# Fitting an antibody to a HicB-like antitoxin

A surface that mixes acidic, polar and nonpolar groups sets a binder two tasks: covering the nonpolar ones and finding partners for any polar ones it buries. The target here, a bacterial HicB-like antitoxin, presents such a mixture across a helix and neighboring strands and loops. The binder is an antibody Fv. Every structure and binding effect described is calculated, and none is measured.

Target sequence: MREVIIYHGEDSYWIAECPSLPGCISQGKTKEEAIQNAKEAISCYIHALEEDHLSVPSERFDAMVVAV

Starting Fv: VH: QVQLQQPGAELVKPGASVKLSCKASGYRITSYSLHWVKQRPGRGLEWIGRIFPEEETIAYNEKFKSKATLQVDKPSSTAYMQLSSLTSEDSAVYYCARMPIPKIIRKQYWGQGTTLTVSS VL: QAVVTQESALTTSPGETVTLTCRSSTGEVKLIIRGNWVQEKPDHLFTGLIGGVTYRSPGVPARFSGSLIGDKAALTITGGQTEDEAIYFCALDYYMGFVFGGGTKLTVL

Predicted structure:
């Protein structure tokens, strides 16, 4: 299970970002589509690391939203 | 050794349907999205769609949504694209390709393509 | 529907640096709209060069690099060689899938 951060992108699309997997960012026309694309991207990301015999980063459940 | 094997050519008549195959070896076909691409001279490459068999999800280019149907036969490690109601505009080379969606694109793999000729 | 535009042809010489560009009709190429580059050599031989804007695929020579230049994705070949004569396609990763450019024919004289 991985945390995913959802936010508005440009041009009325949604971005889904997985902080525990660097560069694993997906998008969709709706939040639901972005989340579904993120599931696919996370699976592919992990499979690629495993195929290359690289360690899979752990999920730390430490994502936070702060005002600055 | 990842390979995507496609037949070299298919000859079909207008109005028919055809099922183009792409046999994956050297990896588990269910672990990655598999993309289909159309090439016509002077038109470059057109993305048709992708299938992610692990979650049974499919995305199509809107232009091809009523033309193409993507499937995977997991036991034979073979992806299929069915093209319906064929016309001369469907004459092209069709590729399958493994192109991961996120930034971690390590290596792309392309089939050699199937040349589809739609002719009376 | 988005259109991806590339130079139709470029000419370079061995040892020169050449840059191919790739522009989206929907505006700027950004970190989220990811540029991918693929090389086609005769008899439909496709080789993936660049993914995720900047990541060179394993086994691809170091002379190939990907970047963002202004509002475009770019492929730079530093010190081009005669075997780099090919057609180069850009694929921009949109939220619905990929859109390919028309390809750039690179001639090395």
């Amino acid at each position: 299970m991985r945390e995913v951060i959802i936010y508005h992108g440009e041009d009325s699309y949604w971005i889904a970002e997985c902080p525990s997997l660097p560069g694993c960012i997906s998008q969709g026309k709706t939040k639901e589509e972005a989340i579904q694309n993120a599931k696919e991207a996370i699976s592919c990301y992990i499979h690629a690391l495993e195929e290359d015999h690289l360690s899979v980063p752990s999920e730390r459940f430490d994502a936070m939203v702060v005002a600055v | 050794q990842v390979q995507l094997q496609q037949p070299g050519a298919e000859l079909v008549k207008p109005g028919a349907s055809v099922k183009l195959s792409c046999k994956a070896s050297g990896y588990r076909i269910t672990s990655y999205s598999l993309h289909w691409v159309k090439q016509r001279p002077g038109r470059g490459l057109e993305w048709i769609g992708r299938i992610f068999p692990e979650e049974e999800t499919i995305a199509y280019n809107e232009k091809f949504k009523s033309k193409a149907t993507l499937q995977v036969d997991k036991p034979s490690s073979t992806a299929y694209m069915q093209l319906s109601s064929l016309t001369s505009e469907d004459s092209a080379v069709y590729y399958c390709a493994r192109m991961p969606i996120p930034k971690i694109i390590r290596k792309q793999y392309w089939g050699q393509g199937t040349t589809l000729t739609v002719s009376s | 529907q988005a259109v991806v535009t590339q130079e139709s042809a470029l000419t370079t010489s061995p040892g020169e640096t050449v840059t191919l560009t790739c522009r989206s009709s929907t505006g700027e190429v950004k970190l989220i709209i990811r540029g991918n580059w693929v090389q086609e050599k005769p008899d439909h031989l496709f080789t993936g060069l660049i993914g995720g804007v900047t990541y060179r695929s394993p086994g691809v020579p170091a002379r190939f690099s990907g970047s963002l230049i202004g509002d475009k994705a770019a492929l730079t070949i530093t010190g081009g060689q005669t075997e780099d004569e090919a057609i180069y396609f850009c694929a921009l990763d949109y939220y619905m899938g990929f859109v390919f450019g028309g390809g750039t024919k690179l001639t090395v004289l």

H: and L: mark the antibody's heavy and light chains, and residues without a prefix belong to the target. Numbering runs sequentially along each chain. Each candidate is compared with the parent sequence, the best design up to that point.

## Candidate 1: H:F52I/L:R34K

H:F52I replaces a ring in CDR-H2 with a branched chain, and L:R34K exchanges basic residues in CDR-L1. The starting Fv has no reliable placement on the target, so neither old residue has assignable contacts.

The result is a predicted loss. The placement remains uncertain, leaving no structural explanation.

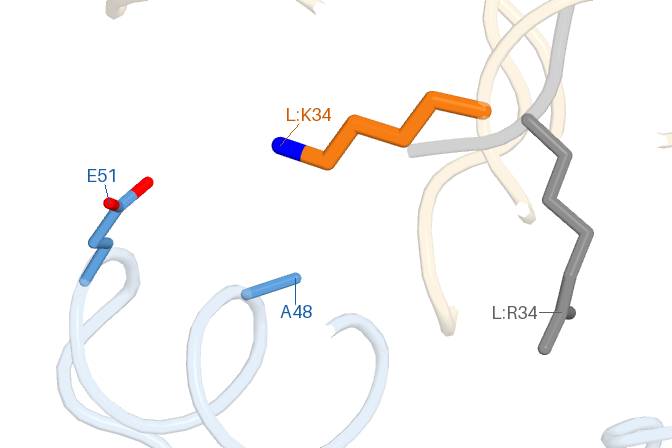
L:R34K near target A48 and E51, with the old binder laid onto the new pose, the old side chain gray, the new one orange and target residues blue. Only one of the repeated predictions is pictured each time, with dashes for its possible hydrogen bonds; the text counts only contacts that most of the models share.

## Candidate 2: H:I101F/H:K103Y/L:T26Q/L:Y95H

Two aromatic rings enter CDR-H3, a glutamine enters CDR-L1 and a histidine enters CDR-L3. The old residues again have no dependable contacts.

This candidate is expected to be a stronger binder and becomes the parent sequence. A defined interface appears: H:F101 lies against helix residues E40, A41 and C44, H:Y103 meets G23, L:H95 rests on Q27, and L:Q26 grazes Y13. Covering both helix and strand may settle the Fv, though no single substitution can be credited.

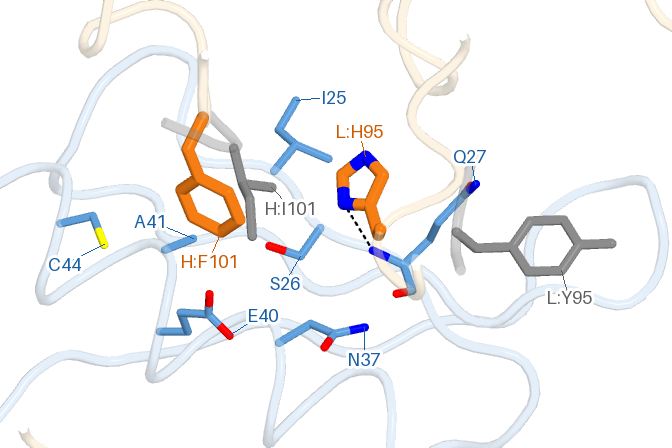
L:Y95H and H:I101F with target I25, S26, Q27, N37, E40, A41 and C44.

## Candidate 3: H:E55L

In CDR-H2, H:E55 only brushes Q36 and S43 before leucine takes its place.

The substitution is predicted to boost binding and is kept. H:L55 lies against K39 and E40, although H:F101 loses C44. Charged side chains have hydrocarbon stems, which leucine can cover. Removing a negative charge near E40 probably helps too.

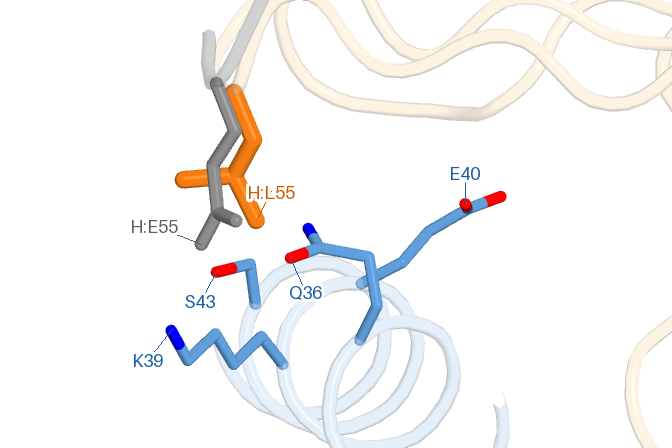
H:E55L with target Q36, K39, E40 and S43.

## Candidate 4: H:F52T/H:F101A/H:I104W/L:H95L

H:F52 covers E40, S43 and C44, H:F101 touches A41, and H:I104 meets Y45. L:H95 contacts Q27 and hydrogen-bonds to Y13. The candidate removes three rings and enlarges H:I104.

A large predicted loss follows, and the parent sequence stands. The Fv no longer has a credible placement. Disturbing several contact points at once is a plausible cause, but their shares are unknown.

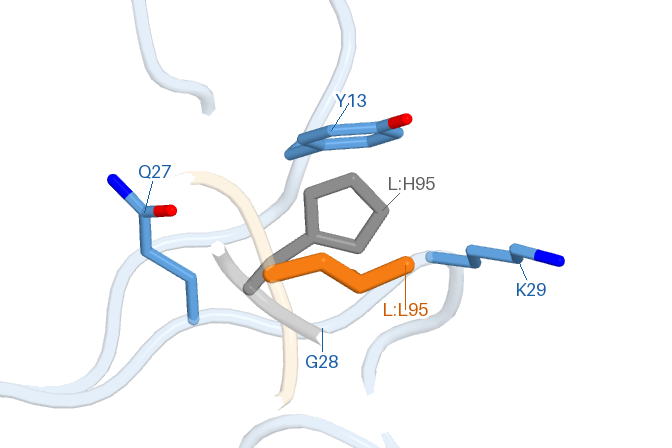
L:H95L with target Y13, Q27, G28 and K29.

## Candidate 5: H:F52L

Leucine replaces only H:F52, the ring spanning E40, S43 and C44.

This is predicted to be severely damaging and is discarded. H:L52 reaches only E40, while H:T57 loses Q36 and L:H95 loses Q27. New contacts from H:I105 to A48 and H:K107 to D52 do not compensate. Hydrophobicity alone seems insufficient here: the helix apparently calls for a broad, flat ring.

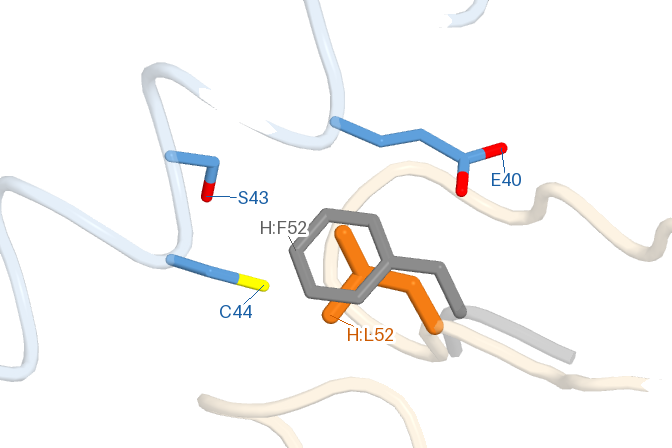
H:F52L with target E40, S43 and C44.

## Candidate 6: H:S31Y

H:S31 in CDR-H1 touches H47 and becomes the much larger tyrosine.

The substitution is predicted to be tolerated, with essentially no change, so the parent sequence stays. H:Y31 contacts H47 and E51, H:Y32 gains C44, and the L:H95 backbone hydrogen-bonds to N37. The position seems to have room, but these added contacts bring no evident benefit.

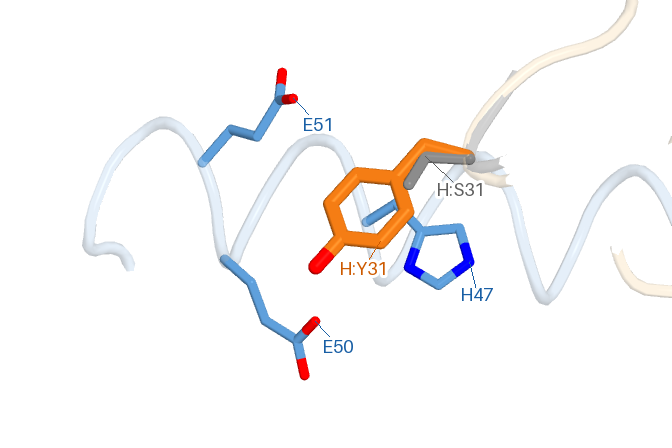
H:S31Y with target H47, E50 and E51.

## Candidate 7: H:S31T/H:I105R/L:L31T/L:H95Y

H:S31 touches H47, while H:I105 and L:L31 have no persistent partners. L:H95, which returns to tyrosine, contacts Q27 and hydrogen-bonds to Y13.

The combination is expected to reduce affinity and is set aside. H:T31 keeps H47, H:R105 grazes D52, and L:T31 stays clear of the target. L:Y95 trades Y13 and Q27 for S26 and a backbone hydrogen bond to N37, and H:Y32 loses H47. Histidine may suit the strands better, though four substitutions blur the cause.

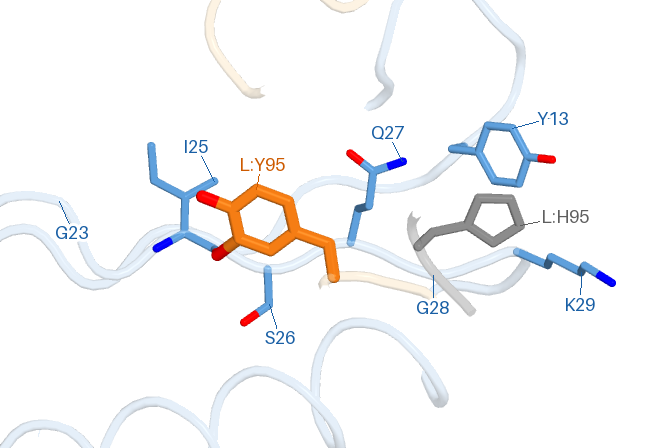
L:H95Y with target Y13, I25, S26, Q27 and K29.

## Candidate 8: H:F52Y/H:Y103P

H:F52 acquires a hydroxyl on the ring covering E40, S43 and C44. H:Y103, now without a lasting contact, becomes proline.

The pair gives a predicted gain and is carried forward. H:Y52 keeps the ring's contacts and hydrogen-bonds to S43 and the C44 backbone. H:P103 meets G23, H:I105 gains A48, and L:Q26 hydrogen-bonds to Y13, while H:Y32 loses H47. Tyrosine plausibly adds polar partners without sacrificing shape, and proline may stiffen CDR-H3. Either could contribute.

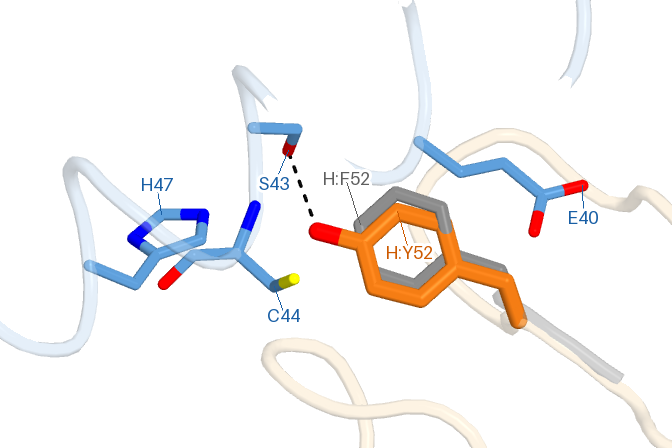
H:F52Y with target E40, S43, C44 and H47.

## Candidate 9: H:S31Y/H:S33Q

Both CDR-H1 serines grow. H:S31 touches H47, and H:S33 hardly reaches E40.

This candidate is expected to enhance affinity and becomes the parent sequence. H:Y31 keeps H47, and H:Q33 hydrogen-bonds to E40. Since H:S31Y alone was neutral in an earlier background, glutamine's longer reach is an attractive explanation, although it is not tested separately.

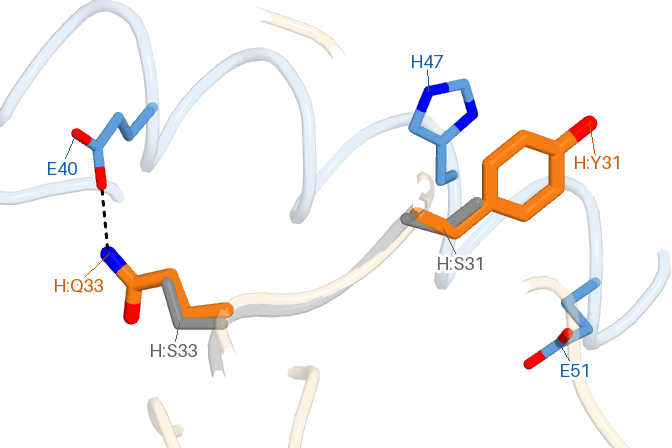
H:S31Y and H:S33Q with target E40, H47 and E51.

## Candidate 10: H:I105R/L:K30T

H:I105 now lies against C44 and A48, and L:K30 forms a salt bridge with E10. One positive charge is added and another removed.

The exchange is predicted to diminish binding and is dropped. H:R105 keeps A48 and forms salt bridges with E51 and D52, and H:F101 gains C44 and Y45. However, L:T30 has no partner, H:Y32 loses A48, H:P103 loses G23, and L:I32 loses its backbone bond to Q27. These scattered losses may outweigh the new ion pairs.

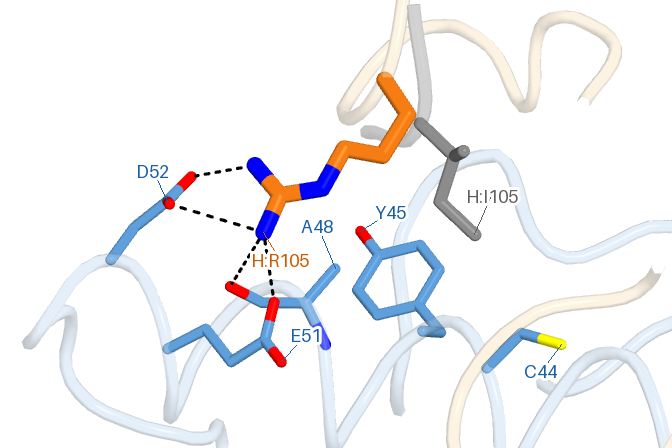
H:I105R with target C44, Y45, A48, E51 and D52.

## Candidate 11: H:Y52N/H:L55K/H:F101L

All three old residues face the helix. H:Y52 covers E40, S43 and C44, H:L55 meets K39 and E40, and H:F101 touches A41.

The candidate is expected to be a far weaker binder and is not kept. H:N52 retains only E40, losing the S43 hydrogen bond. H:K55 merely skims K39, E40 and S43, while H:L101 keeps A41. H:I104 also loses L49. The result fits the apparent need for a ring at H:52, and lysine beside K39 may add repulsion.

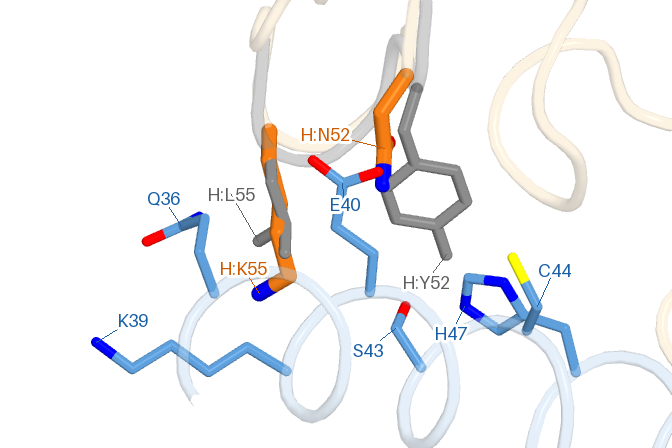
H:Y52N and H:L55K with target K39, E40, S43 and C44.

## Candidate 12: H:I104W/L:I32T

H:I104 sits against the nonpolar patch of Y45, A48 and L49. L:I32 contacts I25 and Q27, with a backbone hydrogen bond to the latter.

These substitutions are predicted to be damaging, so the parent sequence remains. The Fv shifts: H:W104 touches G23 and Y45 but neither A48 nor L49, and L:T32 keeps only I25. H:P102 gains Y45, while L:H95 trades Y13 for I25. Tryptophan may be too bulky for the patch, and threonine may cover the strand less well.

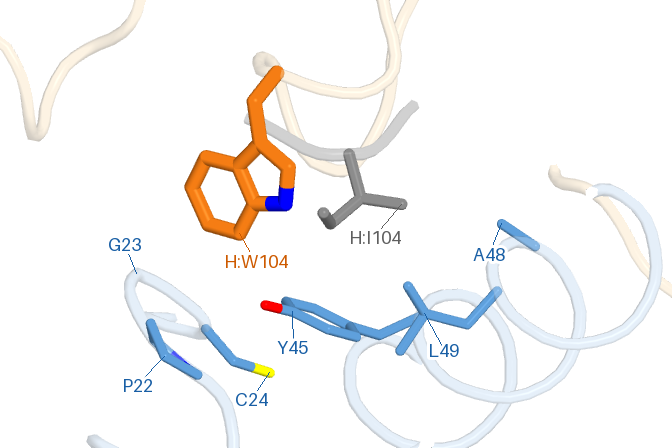
H:I104W with target G23, Y45, A48 and L49.

## Candidate 13: H:Y31S/H:Y32H/L:R34Y/L:H95Q

H:Y31 touches H47, and H:Y32 contacts A48 and hydrogen-bonds to E51. L:R34 bonds to the I25 backbone. L:H95 spans Y13 and Q27 through K29, and its backbone bonds to N37.

Together the substitutions give a predicted loss and are rejected. H:S31 keeps H47 and H:H32 keeps E51, but L:Y34 makes no lasting contact and L:Q95 retains only Q27. A weakened light-chain hold on the strands is a possible cause, despite new C44 contacts from H:Q33 and H:F101.

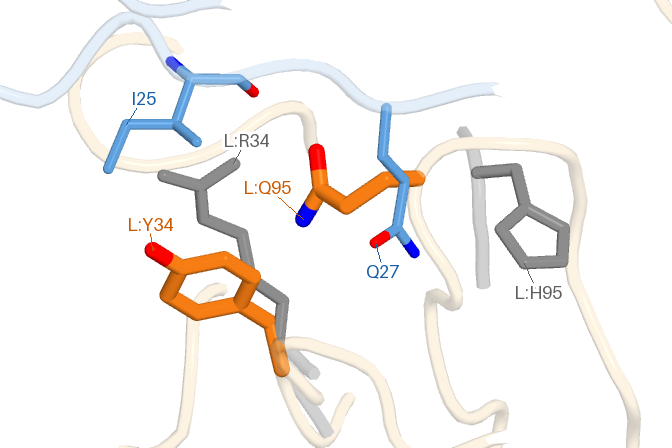
L:H95Q and L:R34Y with target I25 and Q27, the old binder laid onto the new pose.

## Candidate 14: H:I104V/H:I105D/H:K107R

Within CDR-H3, H:I104 covers Y45, A48 and L49, H:I105 touches C44 and A48, and H:K107 has no stable partner.

The set is predicted to be advantageous and is adopted. The smaller H:V104 preserves the nonpolar contacts, H:D105 keeps A48, and H:R107 forms salt bridges with E51 and D52. H:Y32 gains C44 and H47, although H:Y52 loses some contact with C44. Arginine's broad charged group may suit the acidic pair from here. Its contribution is not isolated, and similar bridges from H:R105 accompanied a predicted loss.

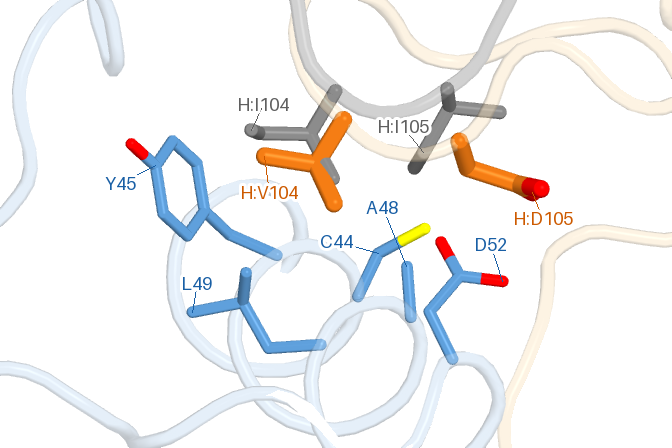
H:I104V and H:I105D with target C44, Y45, A48, L49 and D52.

## Candidate 15: H:Y31F/H:R50N/H:R98Y/L:Q26R

H:R50 and H:R98 form salt bridges with E40 and E51, respectively. H:Y31 touches H47, and L:Q26 brushes Y13.

This combination is expected to reduce affinity sharply and is discarded. No trustworthy binding position remains. Removing two positive partners of the helix's glutamates is a likely reason, though the other substitutions cannot be cleared.

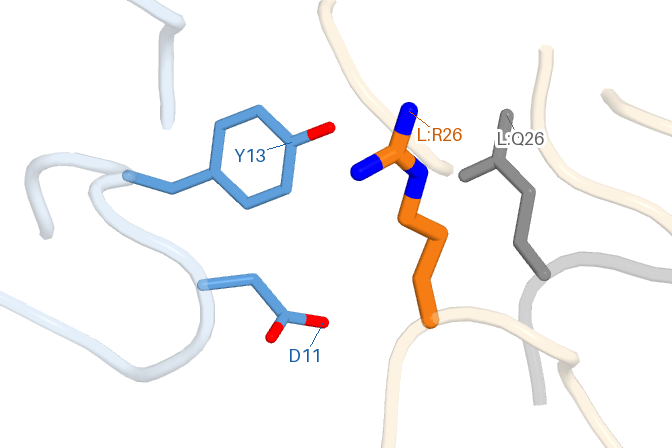
L:Q26R with target D11 and Y13.

## Candidate 16: L:I33D

Aspartate replaces L:I33, a CDR-L1 residue with no consistent target contact.

The candidate is expected to be a weaker binder, leaving the parent sequence unchanged. L:D33 also has no partner, so the effect appears indirect. L:K30 loses its salt bridge with D11, L:Y94 loses its backbone bond to Q27, and L:H95 trades S26 for Y13. Isoleucine may support the loop's shape, or the added charge may disturb its neighbors.

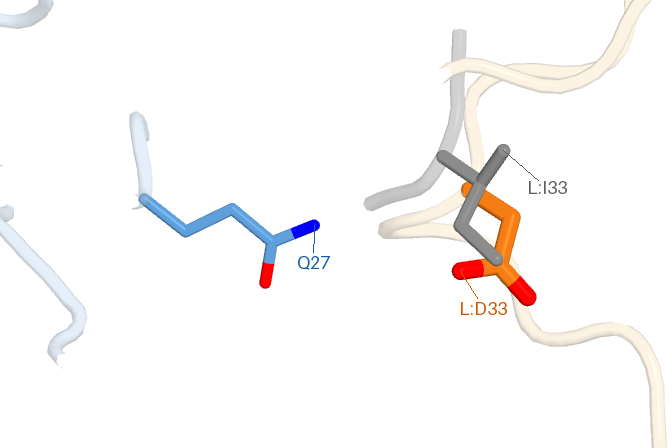
L:I33D with target Q27.

## Candidate 17: H:F101L/L:I32Y

H:F101 lies against A41 and C44, and L:I32 against I15, I25 and Q27. One ring is removed and another introduced.

The pair is predicted to diminish binding and is not retained. L:Y32 keeps the same partners, but H:L101 holds only C44. H:Y32 loses H47 and H:R98 loses its E51 salt bridge, while L:H95 gains Y13, G28 and K29. Either substitution could have unsettled the heavy chain's fit.

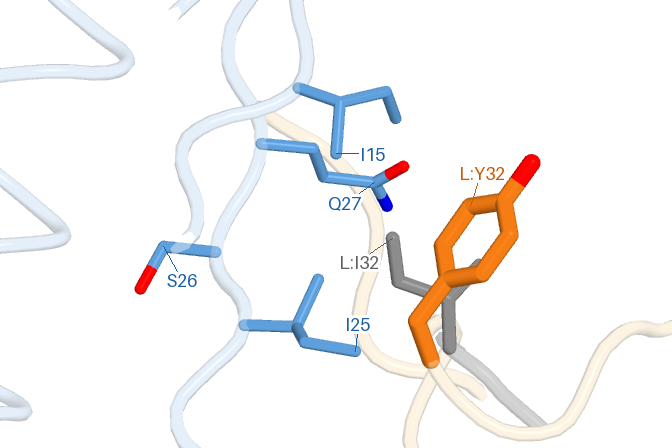
L:I32Y with target I15, I25, S26 and Q27.

## What the target wants from a binder

Candidate 14 is the best design overall. It has a confidently modelled interface and is expected to be a far stronger binder than the starting Fv. It carries H:S31Y/H:S33Q/H:F52Y/H:E55L/H:I101F/H:K103P/H:I104V/H:I105D/H:K107R and L:T26Q/L:Y95H.

Final Fv: VH: QVQLQQPGAELVKPGASVKLSCKASGYRITYYQLHWVKQRPGRGLEWIGRIYPELETIAYNEKFKSKATLQVDKPSSTAYMQLSSLTSEDSAVYYCARMPFPPVDRRQYWGQGTTLTVSS VL: QAVVTQESALTTSPGETVTLTCRSSQGEVKLIIRGNWVQEKPDHLFTGLIGGVTYRSPGVPARFSGSLIGDKAALTITGGQTEDEAIYFCALDYHMGFVFGGGTKLTVL

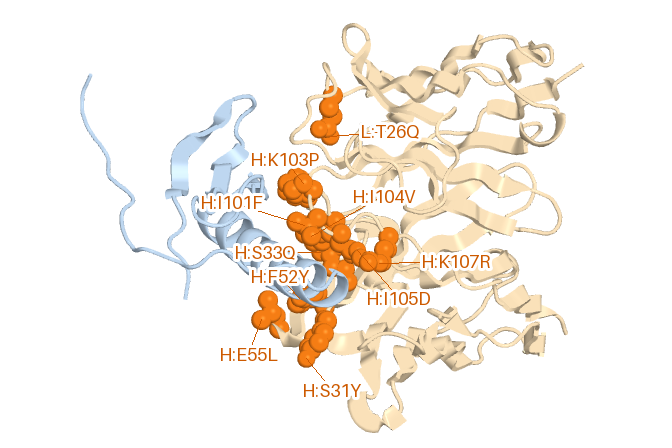
The whole final complex, with the target pale blue, the binder pale orange and side chains that differ from the start as orange spheres.

Along the helix, the predictions favor an aromatic ring at H:52, with tyrosine able to hydrogen-bond to S43, and leucine at H:55 over K39 and E40. These two positions have the clearest evidence from single substitutions. Grouped substitutions support phenylalanine at H:101 against A41 and C44, and a compact branched residue at H:104 against Y45, A48 and L49.

The helix's acidic groups appear to need well-placed partners. H:R50 and H:Q33 engage E40, H:R98 and H:Y32 engage E51, and H:R107 reaches both E51 and D52. On the light-chain side, the favored pattern is lysine at L:30 beside E10 and D11, isoleucine at L:32 against I15 and I25, arginine at L:34 bonded to the I25 backbone, and histidine at L:95 against Q27.

The predictions argue against removing the H:52 ring or placing aspartate at L:33. More tentatively, they disfavor tryptophan at H:104, arginine at H:105 and loss of the basic residues that pair with the target's acids.